The starting design is an 89-residue minibinder that rests its first helix against the helices of its target, an Hpt domain-containing protein from Pseudomonadota.

Target sequence: MSKILDLNIIEKIKIATAKRSPEFLSSLVDNFLVHSAELITEINLALEQSNIPKIIKNIHKLKGTSASFGAEELAQLCSKIETTDHAEIKPLIEQLTDCYDRTKSEIKQVFTSK

Starting binder sequence: MSEIISERVISREKTDDYRFLIVEVETEDDPTPRYNLYVAPKDDPEFKDPIEFLPYGDEAAAIDIEQIEETLVLAKIAVNNGLSYELLR

Co-folded model of the target and the binder:
């Protein structure tokens, strides 16, 4: 069963930010969520334009962003898109928004719990 | 900061697009080892043109051994999310 988040990475982020202001962590979380949403928007635009190189470029970026923040399911979906025949990636790309929405919900839950 | 008299690579880390190098440094005035973190894109694997990562914004400060894991976590986030080093202070 896939995990939405890698909780080991989540814990490392909490430890790495523990001596900083609470606003630092929330800002880091918000930046990840905004940046990931922008990448998904760019991917969907590139799909509409049939711009495969731009799709793959932005998917690779989203994979790196997701992996660094512990967004495991999103990273795995990106990895699958990178290794799938380009003629067959559209249904996978169409899953990105739902996967992102579930990731966002879990991120908010694990970082707002005190 | 005193002059660095020796450097020794102690750790290498990577993500898909970036490489990270932790270097133990010794200075003339301080026998206590300090550490620098260098970041380079994957197409510079020998670190010919690295960026020194300064997580606390102090250009003179090398990190202490206790800060290595924290700094690596933040560096990986910074480079993969397009964050400036100042946002990570």
């Amino acid at each position: 069963m896939s995990k939405i988040l890698d909780l080991n990475i989540i814990e490392k982020i909490k430890i790495a930010t523990a001596k900083r202001s609470p606003e630092f962590l929330s800002s880091l979380v918000d930046n990840f969520l905004v940046h990931s949403a922008e990448l998904i928007t760019e991917i969907n635009l590139a799909l509409e334009q049939s711009n495969i190189p731009k799709i793959i470029k932005n998917i690779h970026k989203l994979k790196g962003t997701s992996a660094s923040f512990g967004a495991e399911e999103l990273a795995q979906l990106c990895s699958k898109i990178e290794t799938t025949d380009h003629a067959e990636i559209k249904p996978l790309i169409e899953q990105l928004t739902d996967c992102y929405d579930r990731t966002k919900s879990e991120i908010k839950q694990v970082f707002t719990s005190k | 900061m005193s002059e660095i008299i020796s450097e020794r690579v102690i750790s290498r880390e990577k993500t898909d697009d970036y490489r990270f190098l932790i270097v133990e440094v010794e200075t003339e005035d301080d026998p206590t080892p300090r550490y620098n973190l260098y970041v380079a894109p994957k197409d510079d694997p020998e670190f010919k043109d690295p960026i020194e990562f300064l997580p606390y914004g102090d250009e003179a400060a090398a990190i202490d051994i206790e800060q290595i894991e924290e700094t690596l976590v933040l560096a990986k986030i910074a480079v993969n999310n397009g964050l400036s080093y100042e946002l990570l202070r």

Along that helix, binder Val73, Leu74 and Ile77 cover a largely nonpolar patch around target Ile13, Ala16 and Phe69. Salt bridges link binder Glu69 to target Lys12 and, from a loop, binder Asp16 to target Lys63. The binder's tail lies against target Arg20 and Phe24.

All structures and binding effects here are computed, not measured. Each round edits the current lead, meaning the best binder so far.

## Round 1: L74M and N81K

This pair is flagged for a large predicted loss of affinity. Binder Leu74 normally touches target Ala16, while binder Asn81 meets target His35 and hydrogen-bonds to target Ser68. A long, charged lysine may fit poorly there, but the variant cannot be placed reliably and neither edit is isolated. The starting design stays.

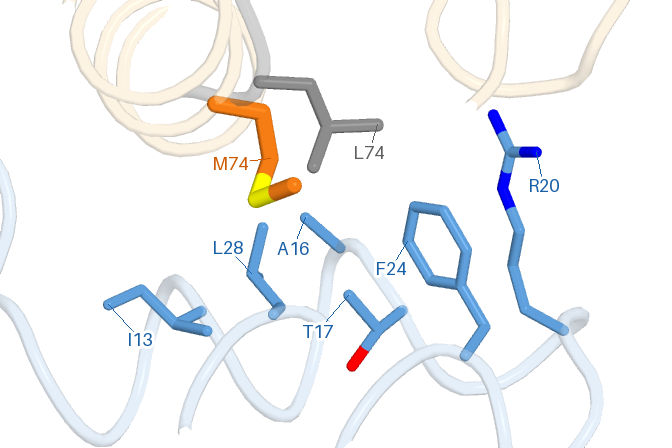
L74M near target Ala16, Arg20 and Phe24, with the old side chain gray, the new one orange and target residues blue. The close-ups each come from a single predicted structure, whose polar contacts are dashed; the discussion ignores those that don't recur across predictions.

## Round 2: E69Q and E70K

The prediction classes this mutant as strongly affinity-reducing, so it is dropped. No dependable bound arrangement emerges. The edits remove the charge that pairs with target Lys12 and add a positive one beside it, plausibly a poor match for this lysine-bearing surface.

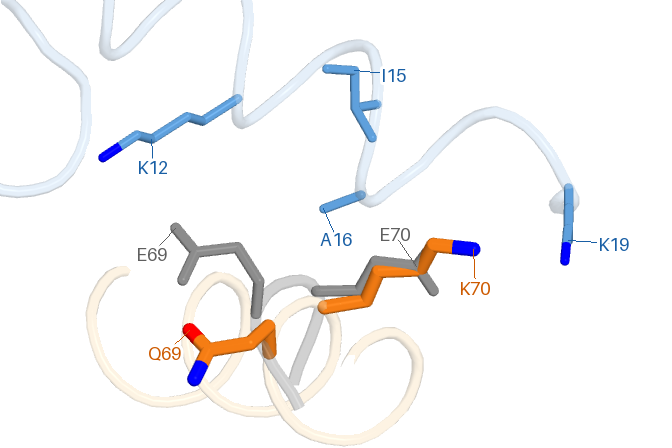
E69Q and E70K overlaid on the earlier pose, near target Lys12, Ala16 and Lys19.

## Round 3: I65V and N80H

Predicted affinity goes up, and this variant becomes the current lead. Binder His80 keeps the asparagine's contact with target Gly64 and backbone hydrogen bond to target Thr65, and also reaches target Ser68. Its broader ring may cover this surface better. Binder position 65 makes no lasting contact either way, though it could contribute indirectly.

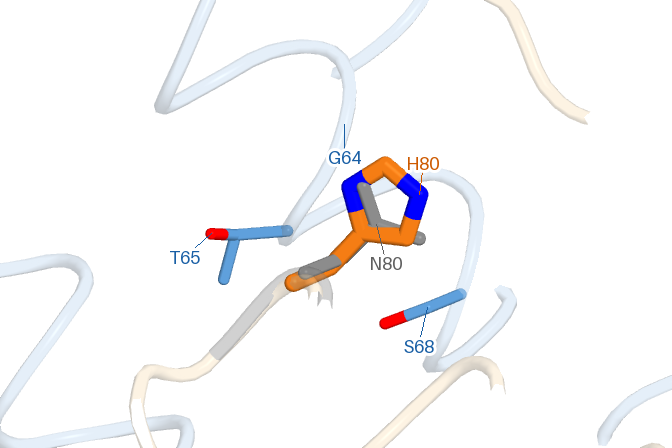
N80H beside target Gly64, Thr65 and Ser68.

## Round 4: D17P, V73I, L87F and L88K

As a result of these edits, affinity is expected to fall. Binder Pro17 gives up the hydrogen bond to target His60, and binder Lys88 leaves target Arg20 and Phe24. Binder Ile73 loses target Ala16, while binder residue 87 shifts from target Leu28 to Phe24.

New hydrogen bonds form to target His60 and His35, but the salt bridge to target Lys63 and hydrogen bond to target Ser68 disappear. No single cause stands out, and none of the edits is kept.

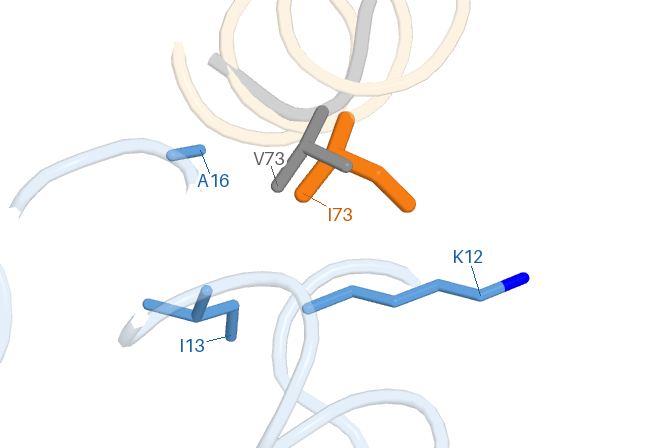
V73I beside target Lys12, Ile13 and Ala16.

## Round 5: E70D and R89L

Set against the current lead, this variant is about equal in predicted binding and does not replace it. Binder Asp70 keeps the negative charge and adds target Ile15 to its Ala16 contact. Binder residue 89 only grazes target Arg20 in either form, which may explain its apparent tolerance.

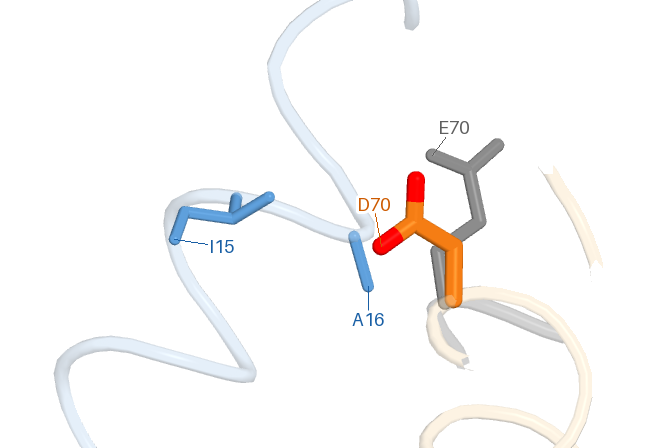
E70D beside target Ile15 and Ala16.

## Round 6: E70P and I77K

The flag here is for a steep drop in predicted affinity, and both edits are discarded. The variant finds no convincing placement. Proline tends to disrupt helices, and lysine brings charge to where binder Ile77 meets nonpolar target Ile13 and Phe69. Either could be responsible.

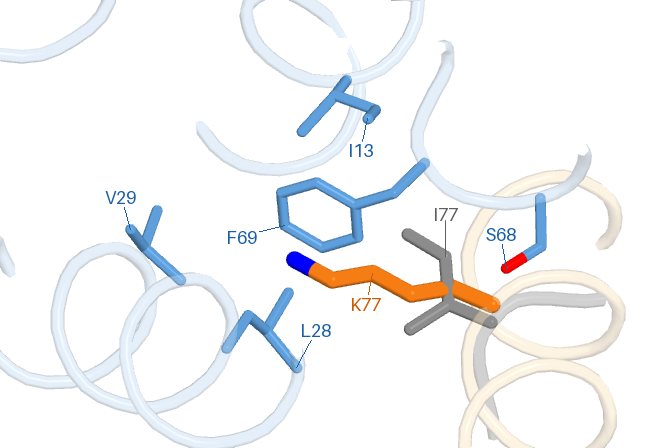
I77K overlaid on the earlier pose, near target Ile13, Leu28 and Phe69.

## Round 7: I77T and L88Y

This mutant is computed to be affinity-reducing and is set aside. Binder Thr77 still touches target Ile13, Ser68 and Phe69, but a smaller, more polar side chain probably suits that patch less well. Binder Tyr88 lies against target Arg20 and Phe24 without the former backbone hydrogen bond, and binder Asn81 loses its bond to target Ser68.

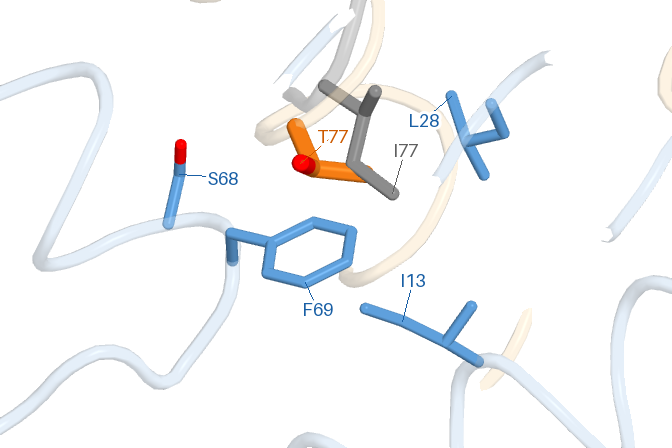
I77T among target Ile13, Leu28, Ser68 and Phe69.

## Round 8: K76E and L87F

Predicted affinity goes down, leaving the current lead in place. Binder Glu76 sits more firmly on target Ser68, but binder residue 87 trades target Leu28 for Ser27, arguably a poorer partner for a hydrophobic side chain. Binder Tyr56 also loses contact with target Arg20.

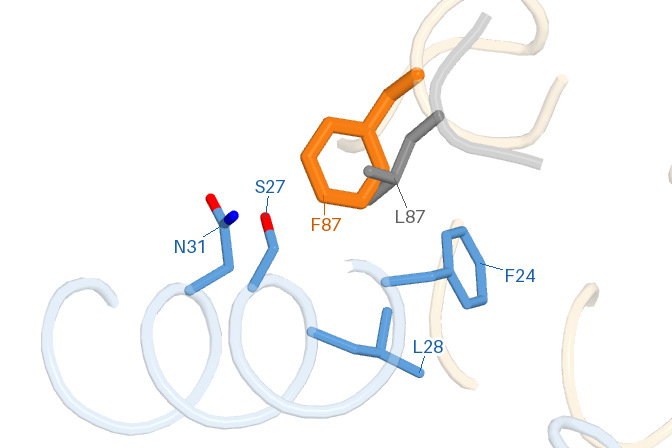
L87F near target Phe24, Ser27 and Leu28.

## Round 9: L74Q and K76N

With these edits, modelled affinity is lost, so neither is retained. Binder Gln74 hydrogen-bonds to target Arg20 and the Ala16 backbone and touches target Phe24, while binder residue 76 still only brushes target Ser68. However, binder Val73 loses target Lys12, and binder Ile77 loses target Ser68. The new bonds may not repay the cost of taking a polar group out of water.

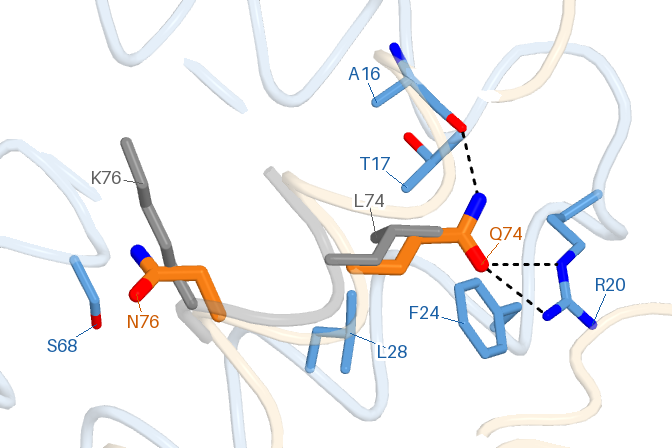
L74Q and K76N with target Ala16, Arg20, Phe24 and Ser68.

## Round 10: Y56M and E70S

Compared with the current lead, this variant is predicted to bind better, and it takes over. Binder Ser70 stays on target Ala16, while binder Met56 lacks the tyrosine's steady contact with target Arg20.

Elsewhere, binder Glu66 reaches target Ile15, binder Asn81 replaces His80 in bonding to target Thr65, and binder Leu87 gains a backbone hydrogen bond to target Arg20. Binder Leu88 leaves target Phe24. The benefit may come from this resettling, though neither edit can claim it alone.

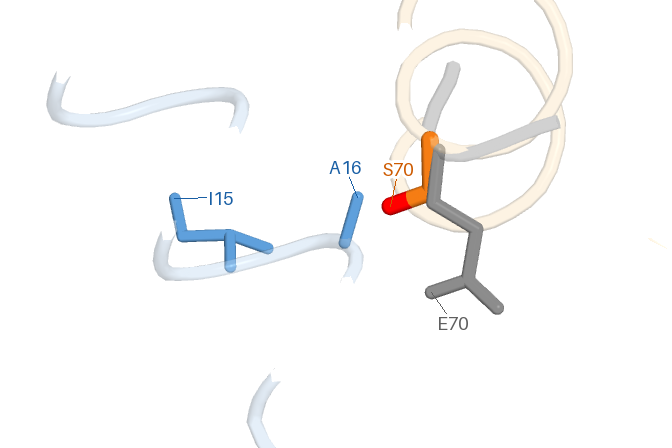
E70S beside target Ile15 and Ala16.

## Round 11: L74Y and R89K

These edits draw a flag for a large predicted affinity loss and go no further. Binder Tyr74 adds hydrogen bonds to target Ala16 and Arg20 and contact with target Phe24, and binder Lys89 makes a backbone bond to target Arg20. Yet the newly gained links from binder Glu66 and Asn81 vanish. The bulky ring may displace the helix, but the contacts do not explain so large a drop.

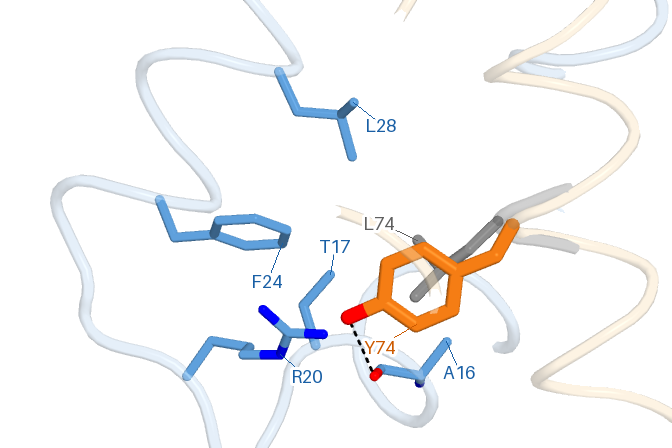
L74Y near target Ala16, Arg20 and Phe24.

## Round 12: E13S, K14L, T15D and D64S

The prediction classes this mutant as affinity-enhancing, and all four edits carry forward. Binder positions 13 and 14 lie in the first strand, and 15 and 64 in loops. None touches the target consistently before or after, so the contacts leave the gain unexplained.

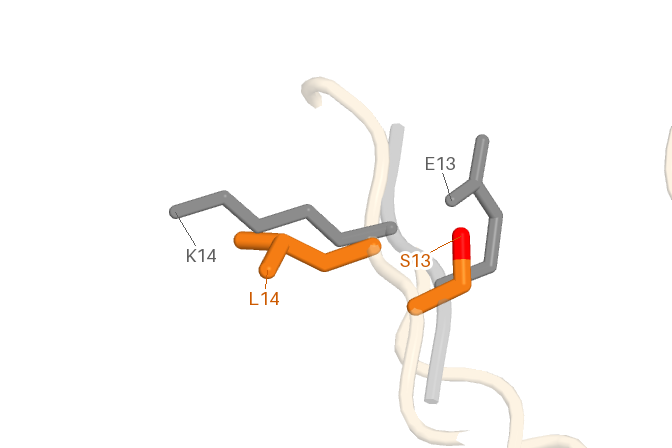
E13S and K14L, with no target residue close enough to draw.

## Round 13: S70F and I77F

Predicted affinity falls sharply, and the current lead stands. Binder Phe70 spreads over target Lys12, Ile15 and Ala16, while binder Glu66 loses target Ile15. Binder Phe77 keeps target Phe69 but exchanges Ile13 and Ser68 for Leu28 and Phe32. One or both rings may be too bulky for the helix to seat well.

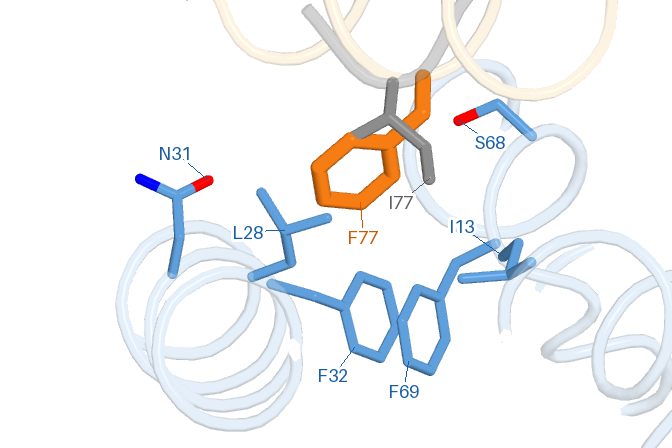
I77F among target Ile13, Leu28, Phe32 and Phe69.

## Round 14: E69M, L74F, K76N and N81Q

These edits result in a heavy loss of computed affinity and are not kept. The variant's position is too uncertain to read contacts from. Methionine cannot form the salt bridge to target Lys12, and larger side chains at binder positions 74 and 81 may crowd the interface.

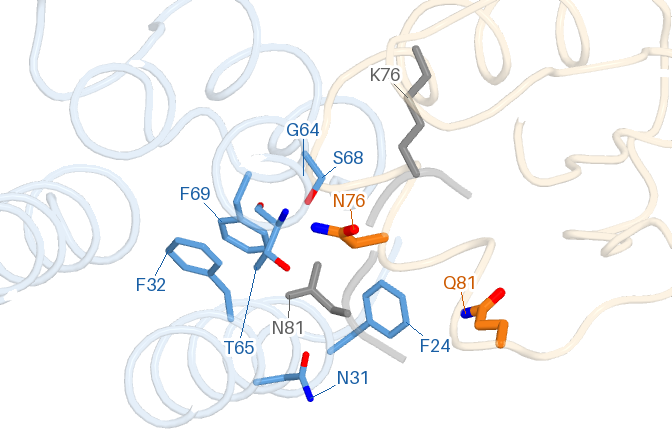
N81Q and K76N overlaid on the earlier pose, near target Asn31, Thr65 and Ser68.

## Round 15: D16P and L83F

Next to the current lead, this variant's predicted binding is inferior, so it is dropped. Binder Phe83 adds target Leu28 to its Asn31 contact, but binder Pro16 forfeits the salt bridge with target Lys63. The extra packing may not compensate for the missing charge pair.

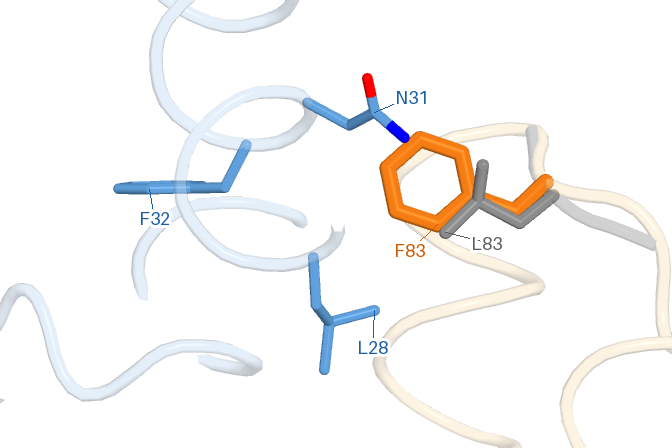
L83F beside target Leu28, Asn31 and Phe32.

## Round 16: D16H and L88Q

This pair is flagged for a predicted affinity loss, and the current lead is unchanged. Binder Gln88 gains a backbone hydrogen bond to target Arg20, but binder His16 only skims target Lys63. As in the previous round, losing the salt bridge is a plausible cause, though it is never tested alone.

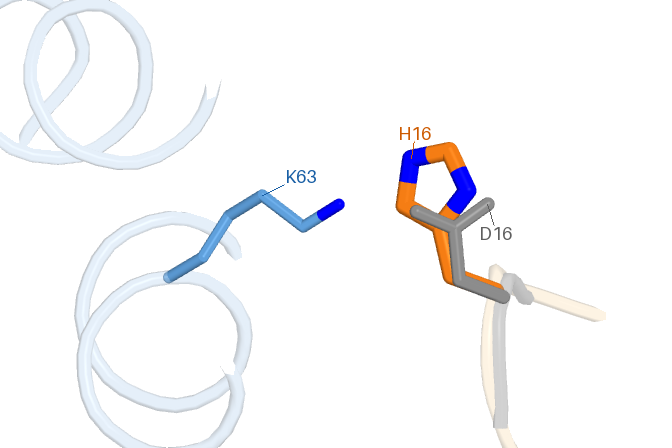
D16H beside target Lys63.

## What this target wants

The best design overall comes from round 12 and carries E13S, K14L, T15D, Y56M, D64S, I65V, E70S and N80H. It is predicted to bind far better than the start, with a confidently modelled interface in which binder Met56 does touch target Arg20.

Final binder sequence: MSEIISERVISRSLDDDYRFLIVEVETEDDPTPRYNLYVAPKDDPEFKDPIEFLPMGDEAAAISVEQIESTLVLAKIAVHNGLSYELLR

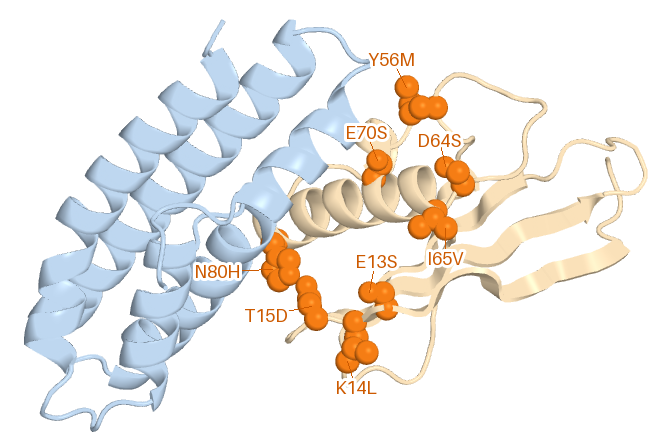
The final complex, with the target pale blue, the binder pale orange and side chains that differ from the start as orange spheres.

Because edits always come in groups, preferences at single positions remain inferences. The predictions favor moderately sized aliphatic side chains at binder Val73, Leu74 and Ile77, covering target Ile13, Ala16 and Phe69. Around them, they favor acids at binder positions 16 and 69 for target Lys63 and Lys12, and binder Asp17 for target His60.

Binder His80 and Asn81 offer a ring and a short amide to the surface around target Gly64, Thr65 and Ser68. A small serine suffices at binder position 70, and binder Leu83 and Leu87 rest on target Asn31 and Phe24.

The predictions disfavor aromatic or polar replacements at binder positions 74 and 77, prolines at contact sites, and giving up either salt bridge. Extra hydrogen bonds alone do not ensure better predicted binding: the favored designs keep the hydrophobic center and its charge pairs while changing what surrounds them.